# Nanobody substitutions against a bS18-alanine N-acetyltransferase

A leucine on one of the target's helices lay at the heart of the binding site, where side chains from both CDR2 and CDR3 of the starting nanobody converged. The target was the [ribosomal protein bS18]-alanine N-acetyltransferase of a Marinimicrobia bacterium, possibly a single domain of it. All structures and outcomes described here were computed, and none was tested experimentally.

Target sequence: MIIDGNKKYLNDIIIIEKKIYPQPWSKNHFENDLKHPAGYNKLFIIDDKCVAYLFGYSIKDEFHLNNLSVCKKYQKQGIATLLLNDVIQYSNNSNLSKILLEVRCDNYAAINLYEKFKFEKYSIRKDYYKKGKDAFLYTKSIK

Starting nanobody: EVQLVESGGGLVQAGGSLRLSCVASGIGANLKSMAWYRQPPGNERDWVATILRERVYYADSVKGRFTVSRDNAKNTLYLQMNSLEPEDTATYYCWDILENIWGQGTLVTVSS

Modelled complex:
Amino acid sequence: MIIDGNKKYLNDIIIIEKKIYPQPWSKNHFENDLKHPAGYNKLFIIDDKCVAYLFGYSIKDEFHLNNLSVCKKYQKQGIATLLLNDVIQYSNNSNLSKILLEVRCDNYAAINLYEKFKFEKYSIRKDYYKKGKDAFLYTKSIK
Amino acid sequence: EVQLVESGGGLVQAGGSLRLSCVASGIGANLKSMAWYRQPPGNERDWVATILRERVYYADSVKGRFTVSRDNAKNTLYLQMNSLEPEDTATYYCWDILENIWGQGTLVTVSS
């Protein structure tokens, strides 16, 4: 069940974020993004717990997908795909021209997902996360 | 490659029932993570129901009237639609979530 981002599930989000990422977003980062006037933030809820989330925003004709994360217990079930499909439909309905994101070069599961949705790598930022850990920059054209 | 074929659509009177089928075939086909969407004439695709392994979720507009089931031996996903209303008129699509493959759709028309 996909719902709009809200503070009720913030603790669930922080627990997931700390387990997945070596440099997790802070509580303040999530709170600020929830307040962002151009924000588009979605949660996946199972049994009144947040198990996945997507955070992003639109600026001009672009959607910037900043965070897409799924609790380890619920990975490989299509939840990230459901959240990504939701934002693609939103971007199309809002007449945005593209979606942009950054992904770690070693995040093969996310890269595979994005490429299945016809995202294309357009740039590499070397050592972005740390030495030897590049960021791949992906874009998807809408329509 | 995975292929999905929907069938079972047609014309039905309000209050009636239909069962839609979505047959999955090809290498990698399975029914673990599937969804039903519908596109009313002249409108965007709307979510109907999702099955994620053992969990099923329904849109509020169809909850209690529609039921998703599957027959793994036949590689077939079903949507049982009861108490149909004219607002249920749409082309219905099944979606293989993990493979990101859609069927071609089957038209359901509910007359008043």

Residues are numbered sequentially along each chain, without an antibody numbering scheme. Each round altered the working design, meaning the best nanobody up to that point.

## Round 1: R55K

Replacing R55 in CDR2 with lysine reduced predicted binding. The arginine had rested against the target's I46 and formed a salt bridge with the neighbouring D47. Lysine preserved the positive charge, yet the nanobody could no longer be placed reliably, leaving no new contacts to explain the loss. R55 was retained.

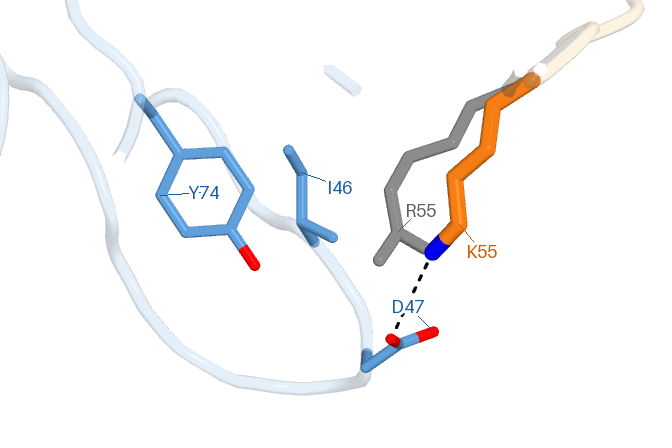
R55K near target residues I46, D47 and Y74, with the old side chain in gray, the new one in orange and the target's residues in blue. Throughout, dashed lines are the polar contacts of just the one model drawn; the description keeps to bonds found in a majority of the models.

## Round 2: I97L

The CDR3 substitution I97L was favored by the calculation. Like isoleucine, leucine lay against the target's G78, T81 and L82, but it added a hydrogen bond from its backbone to T81. The binder's L52 also shifted from target L82 to I79. Moving the side-chain branch one carbon outward may have let the backbone settle closer to the helix. This variant became the working design.

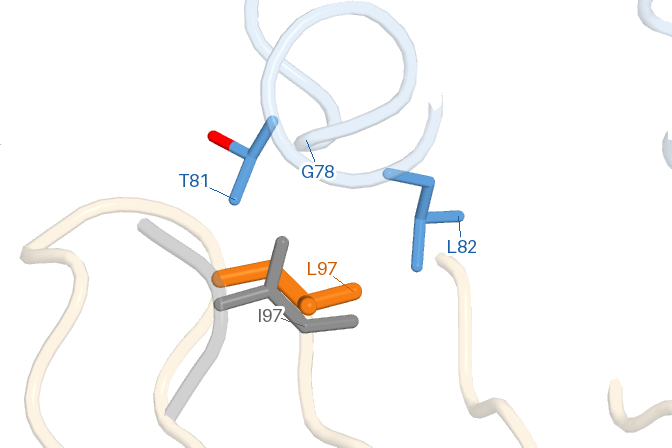
I97L with target residues G78, T81 and L82.

## Round 3: T50N and L52T

Together, T50N and L52T in CDR2 were predicted to be severely damaging. T50 had only grazed the target's L82, while L52 had sat against F44 and I79. The variant had no dependable binding position. A small polar threonine would plausibly cover that hydrophobic patch poorly, although the asparagine may have contributed too. Neither was kept.

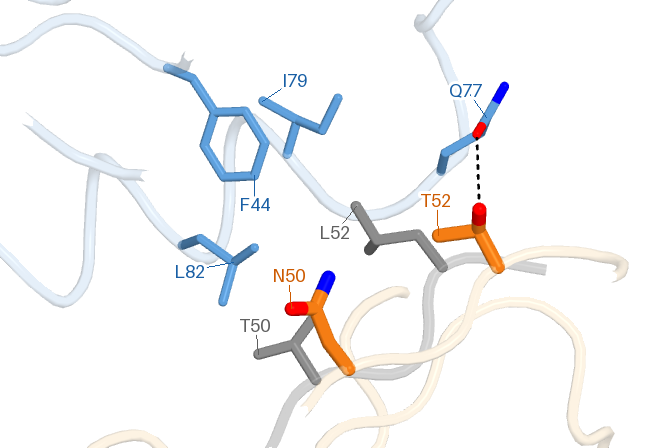
L52T and T50N with target residues F44, Q77, I79 and L82.

## Round 4: L98F

With L98F in CDR3, the modelled interaction became much weaker. The leucine had leaned on the target's Q77, and its backbone had hydrogen-bonded to K116. No trustworthy complex emerged with phenylalanine, whose rigid ring may have been too bulky for this spot. Leucine stayed.

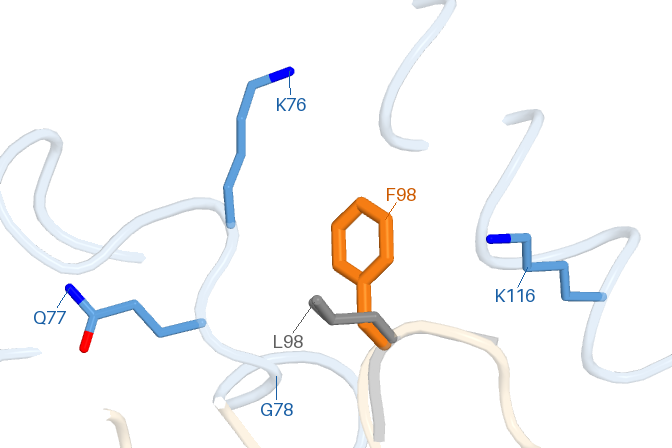
L98F with target residues K76, Q77, G78 and K116.

## Round 5: S33Y

S33Y in CDR1 was predicted to impair binding. The serine had made a hydrogen bond to the backbone of the target's Q77. The variant docked differently, with its tyrosine against target residues I59 and K60. Tyrosine also has a hydroxyl, but probably holds it too far out to reproduce the serine's bond. The substitution was dropped.

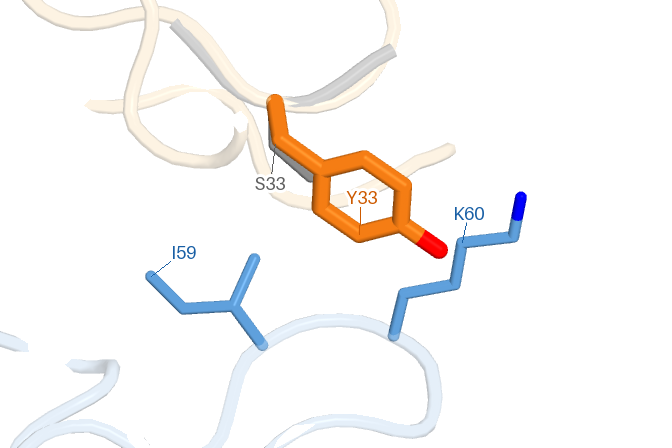
S33Y with target residues I59 and K60, the old binder being laid onto the new pose.

## Round 6: L97Y

The calculation strongly disfavored L97Y in CDR3. Leucine had fitted against the target's G78, T81 and L82 while bonding to T81 through its backbone, whereas the tyrosine variant found no convincing arrangement. Since isoleucine had also been accommodated, the space seemed suited to a compact aliphatic group and too tight for a phenol ring. L97 remained.

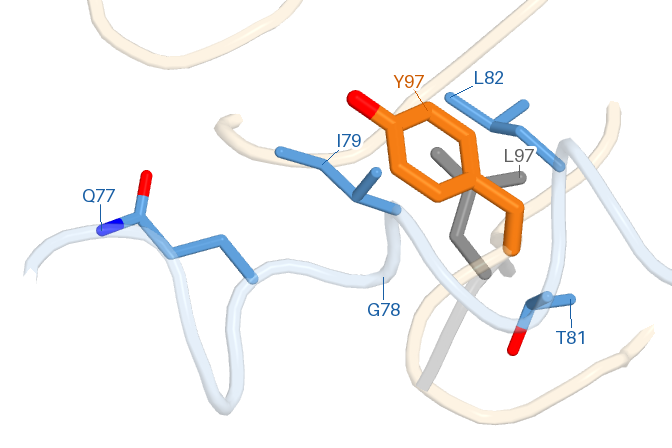
L97Y with target residues Q77, G78, I79, T81 and L82.

## Round 7: Y57F and N100I

Combining Y57F in CDR2 with N100I in CDR3 greatly improved predicted binding. Y57 had only brushed the target's I46, and F57 now lay against M1. N100 had touched target F117 and hydrogen-bonded to the K116 backbone; I100 gave up that bond and nestled against T81, K116 and F117. In the binder's framework, Y37 and E44 gained hydrogen bonds to target N85 and N92, respectively, while W95 in CDR3 moved from L82 to F117.

Both substitutions removed polar groups beside hydrophobic target side chains, which may have made burial easier, but their contributions could not be separated. Both entered the working design.

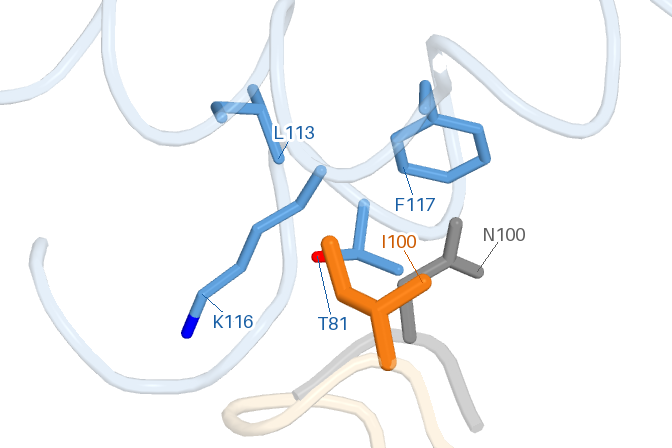
N100I with target residues T81, L113, K116 and F117.

## Round 8: W95L and I100W

The CDR3 pair W95L and I100W sharply reduced predicted binding. W95 had covered the target's T81, N85 and F117, whereas L95 made no persistent contact. W100 touched the same residues as I100, namely T81, K116 and F117, and the binder's T50 gained contact with L82. Lost contact at position 95 was a plausible cause, though crowding by the new tryptophan could not be excluded. The pair was discarded.

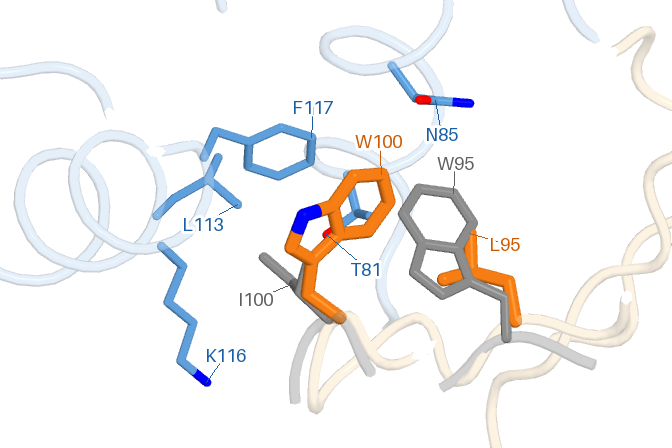
I100W and W95L with target residues T81, N85, L113, K116 and F117.

## Round 9: R55L

R55L in CDR2 left predicted binding essentially unchanged. Leucine maintained contact with the target's I46 but could not form the salt bridge to D47, and the bond between binder Y37 and target N85 also disappeared. Considered alongside the lysine variant, this suggested that positive charge at position 55 was neither necessary nor sufficient. The working design kept arginine.

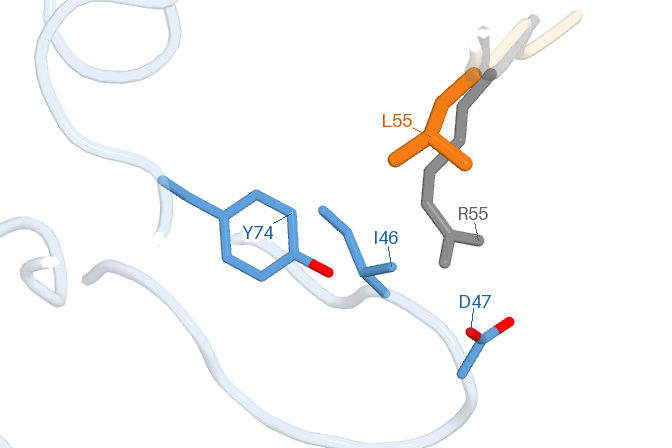
R55L with target residues I46, D47 and Y74.

## Round 10: R53K

Lysine in place of R53 in CDR2 was predicted to be tolerated, with no clear gain. Both long, basic side chains rested on the target's Q77, so the contact apparently did not need arginine's guanidinium group. R53K was not carried forward.

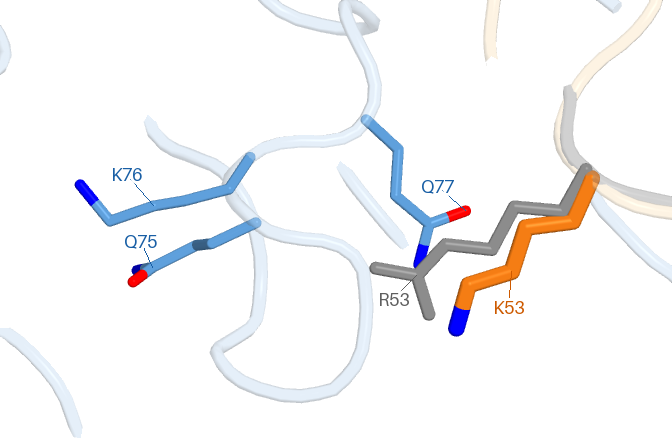
R53K with target residues Q75, K76 and Q77.

## Round 11: R55P and E99S

When R55P in CDR2 was paired with E99S in CDR3, the modelled interaction weakened. The salt bridges from R55 to target D47 and from E99 to target K116 both vanished. P55 only skimmed I46, S99 scarcely reached K116, and the binder's I100 lost contact with T81. Because leucine had managed without the D47 bridge, likelier causes were poorer coverage of I46, proline's constraint on the backbone, or loss of the K116 bridge. Both substitutions were set aside.

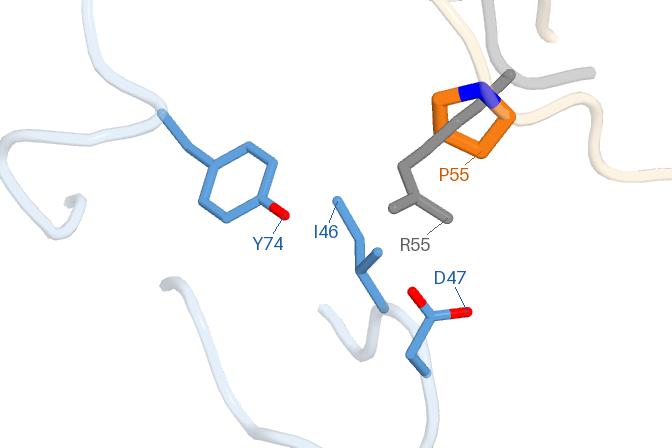
R55P with target residues I46, D47 and Y74.

## Round 12: R53G and R55L

Introducing R53G and R55L together in CDR2 made little difference to predicted binding. Glycine lost the arginine's steady contact with the target's Q77, while L55 again retained I46 without the bridge to D47. As R55L alone had been neutral, the side chain at position 53 appeared to contribute little. The working design stayed as it was.

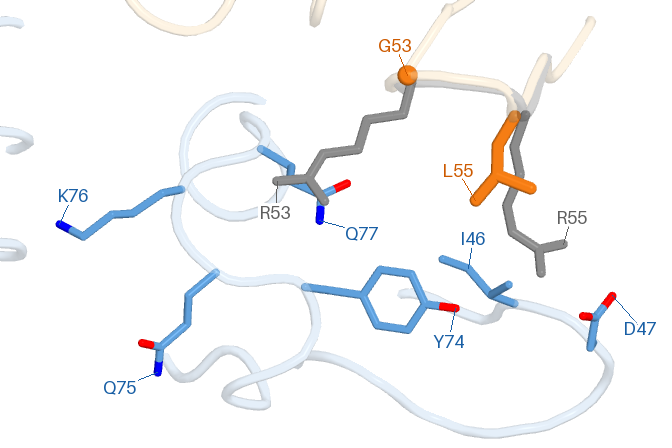
R55L and R53G with target residues I46, D47, Y74, Q75, K76 and Q77.

## Round 13: L52F

L52F in CDR2 was disfavored by the calculation. Phenylalanine kept the leucine's contacts with target F44 and I79 and extended to I46, Y74 and Q77, but the binder's R55 lost its contact with I46. The ring may have crowded its neighbours, so that touching more of the target did not mean fitting it better. L52 was preserved.

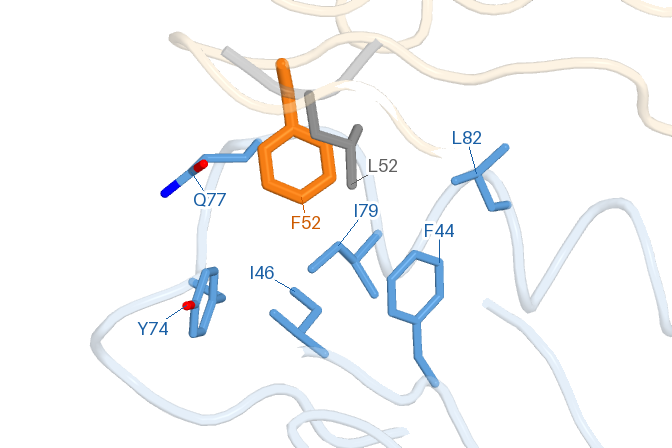
L52F with target residues F44, I46, Y74, Q77, I79 and L82.

## Round 14: R53H

Predicted binding was about the same after R53H in CDR2. Histidine lay against the target's Q77 as arginine had, consistent with the indifference of this position to lysine and glycine. It was not adopted.

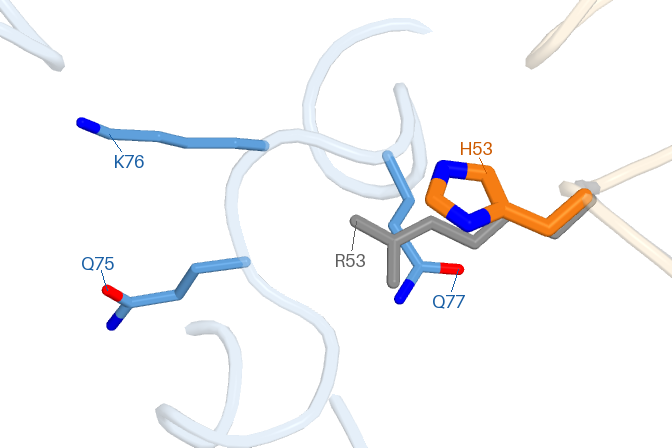
R53H with target residues Q75, K76 and Q77.

## Round 15: W95H

W95H in CDR3 was predicted to be advantageous. Tryptophan had spread across the target's T81, N85 and F117, whereas histidine formed a hydrogen bond to N85. The binder's framework residue D46 gained a hydrogen bond to target Q89, and T50 settled against L82, although the E44 bond to N92 and the I100 contact with T81 were lost. A smaller polar ring may have suited the N85 amide, offering a bond that the leucine of round 8 could not. H95 joined the working design.

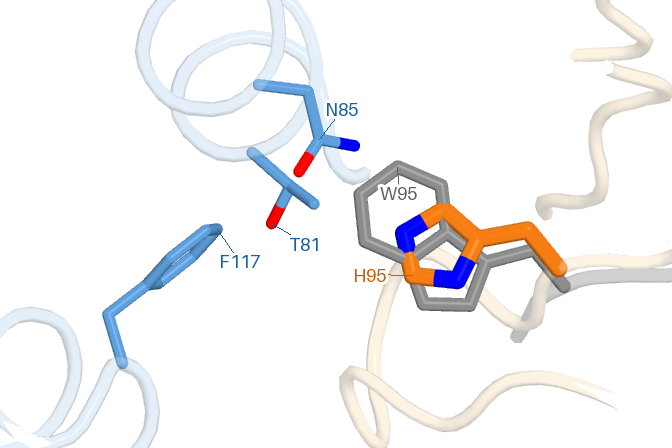
W95H with target residues T81, N85 and F117.

## The final design

The best design overall carried Y57F, W95H, I97L and N100I. Its interface was modelled with confidence, and its predicted binding was greatly improved over that of the starting nanobody.

Final sequence: EVQLVESGGGLVQAGGSLRLSCVASGIGANLKSMAWYRQPPGNERDWVATILRERVFYADSVKGRFTVSRDNAKNTLYLQMNSLEPEDTATYYCHDLLEIIWGQGTLVTVSS

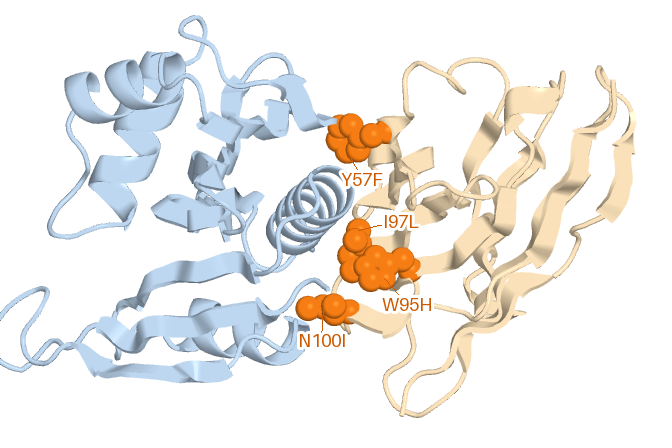
The whole final complex, with the target in pale blue, the binder in pale orange and side chains that differ from the start as orange spheres.

## What the predictions favor

The predictions favored moderately sized aliphatic side chains at the centre of the interface: binder L97 against target G78, T81 and L82, L52 against F44 and I79, and L98 against Q77. On the flanks, they favored the hydrophobic pair of F57, facing target M1, F44 and I46, and I100, facing K116 and F117, although these were only introduced together.

Polar side chains suited the target's hydrogen-bonding groups. The binder's small S33 reached the Q77 backbone, H95 and Y37 bonded to N85, and framework residues R45 (through its backbone) and D46 engaged Q89.

Position 53 accepted every replacement tried. Position 55 accepted arginine or leucine against target I46, so the D47 salt bridge appeared optional, but lysine was disfavored. The calculations also argued against the pairs T50N with L52T, W95L with I100W, and R55P with E99S. Their most consistent warning was against large aromatic rings at binder positions 33, 52, 97 and 98.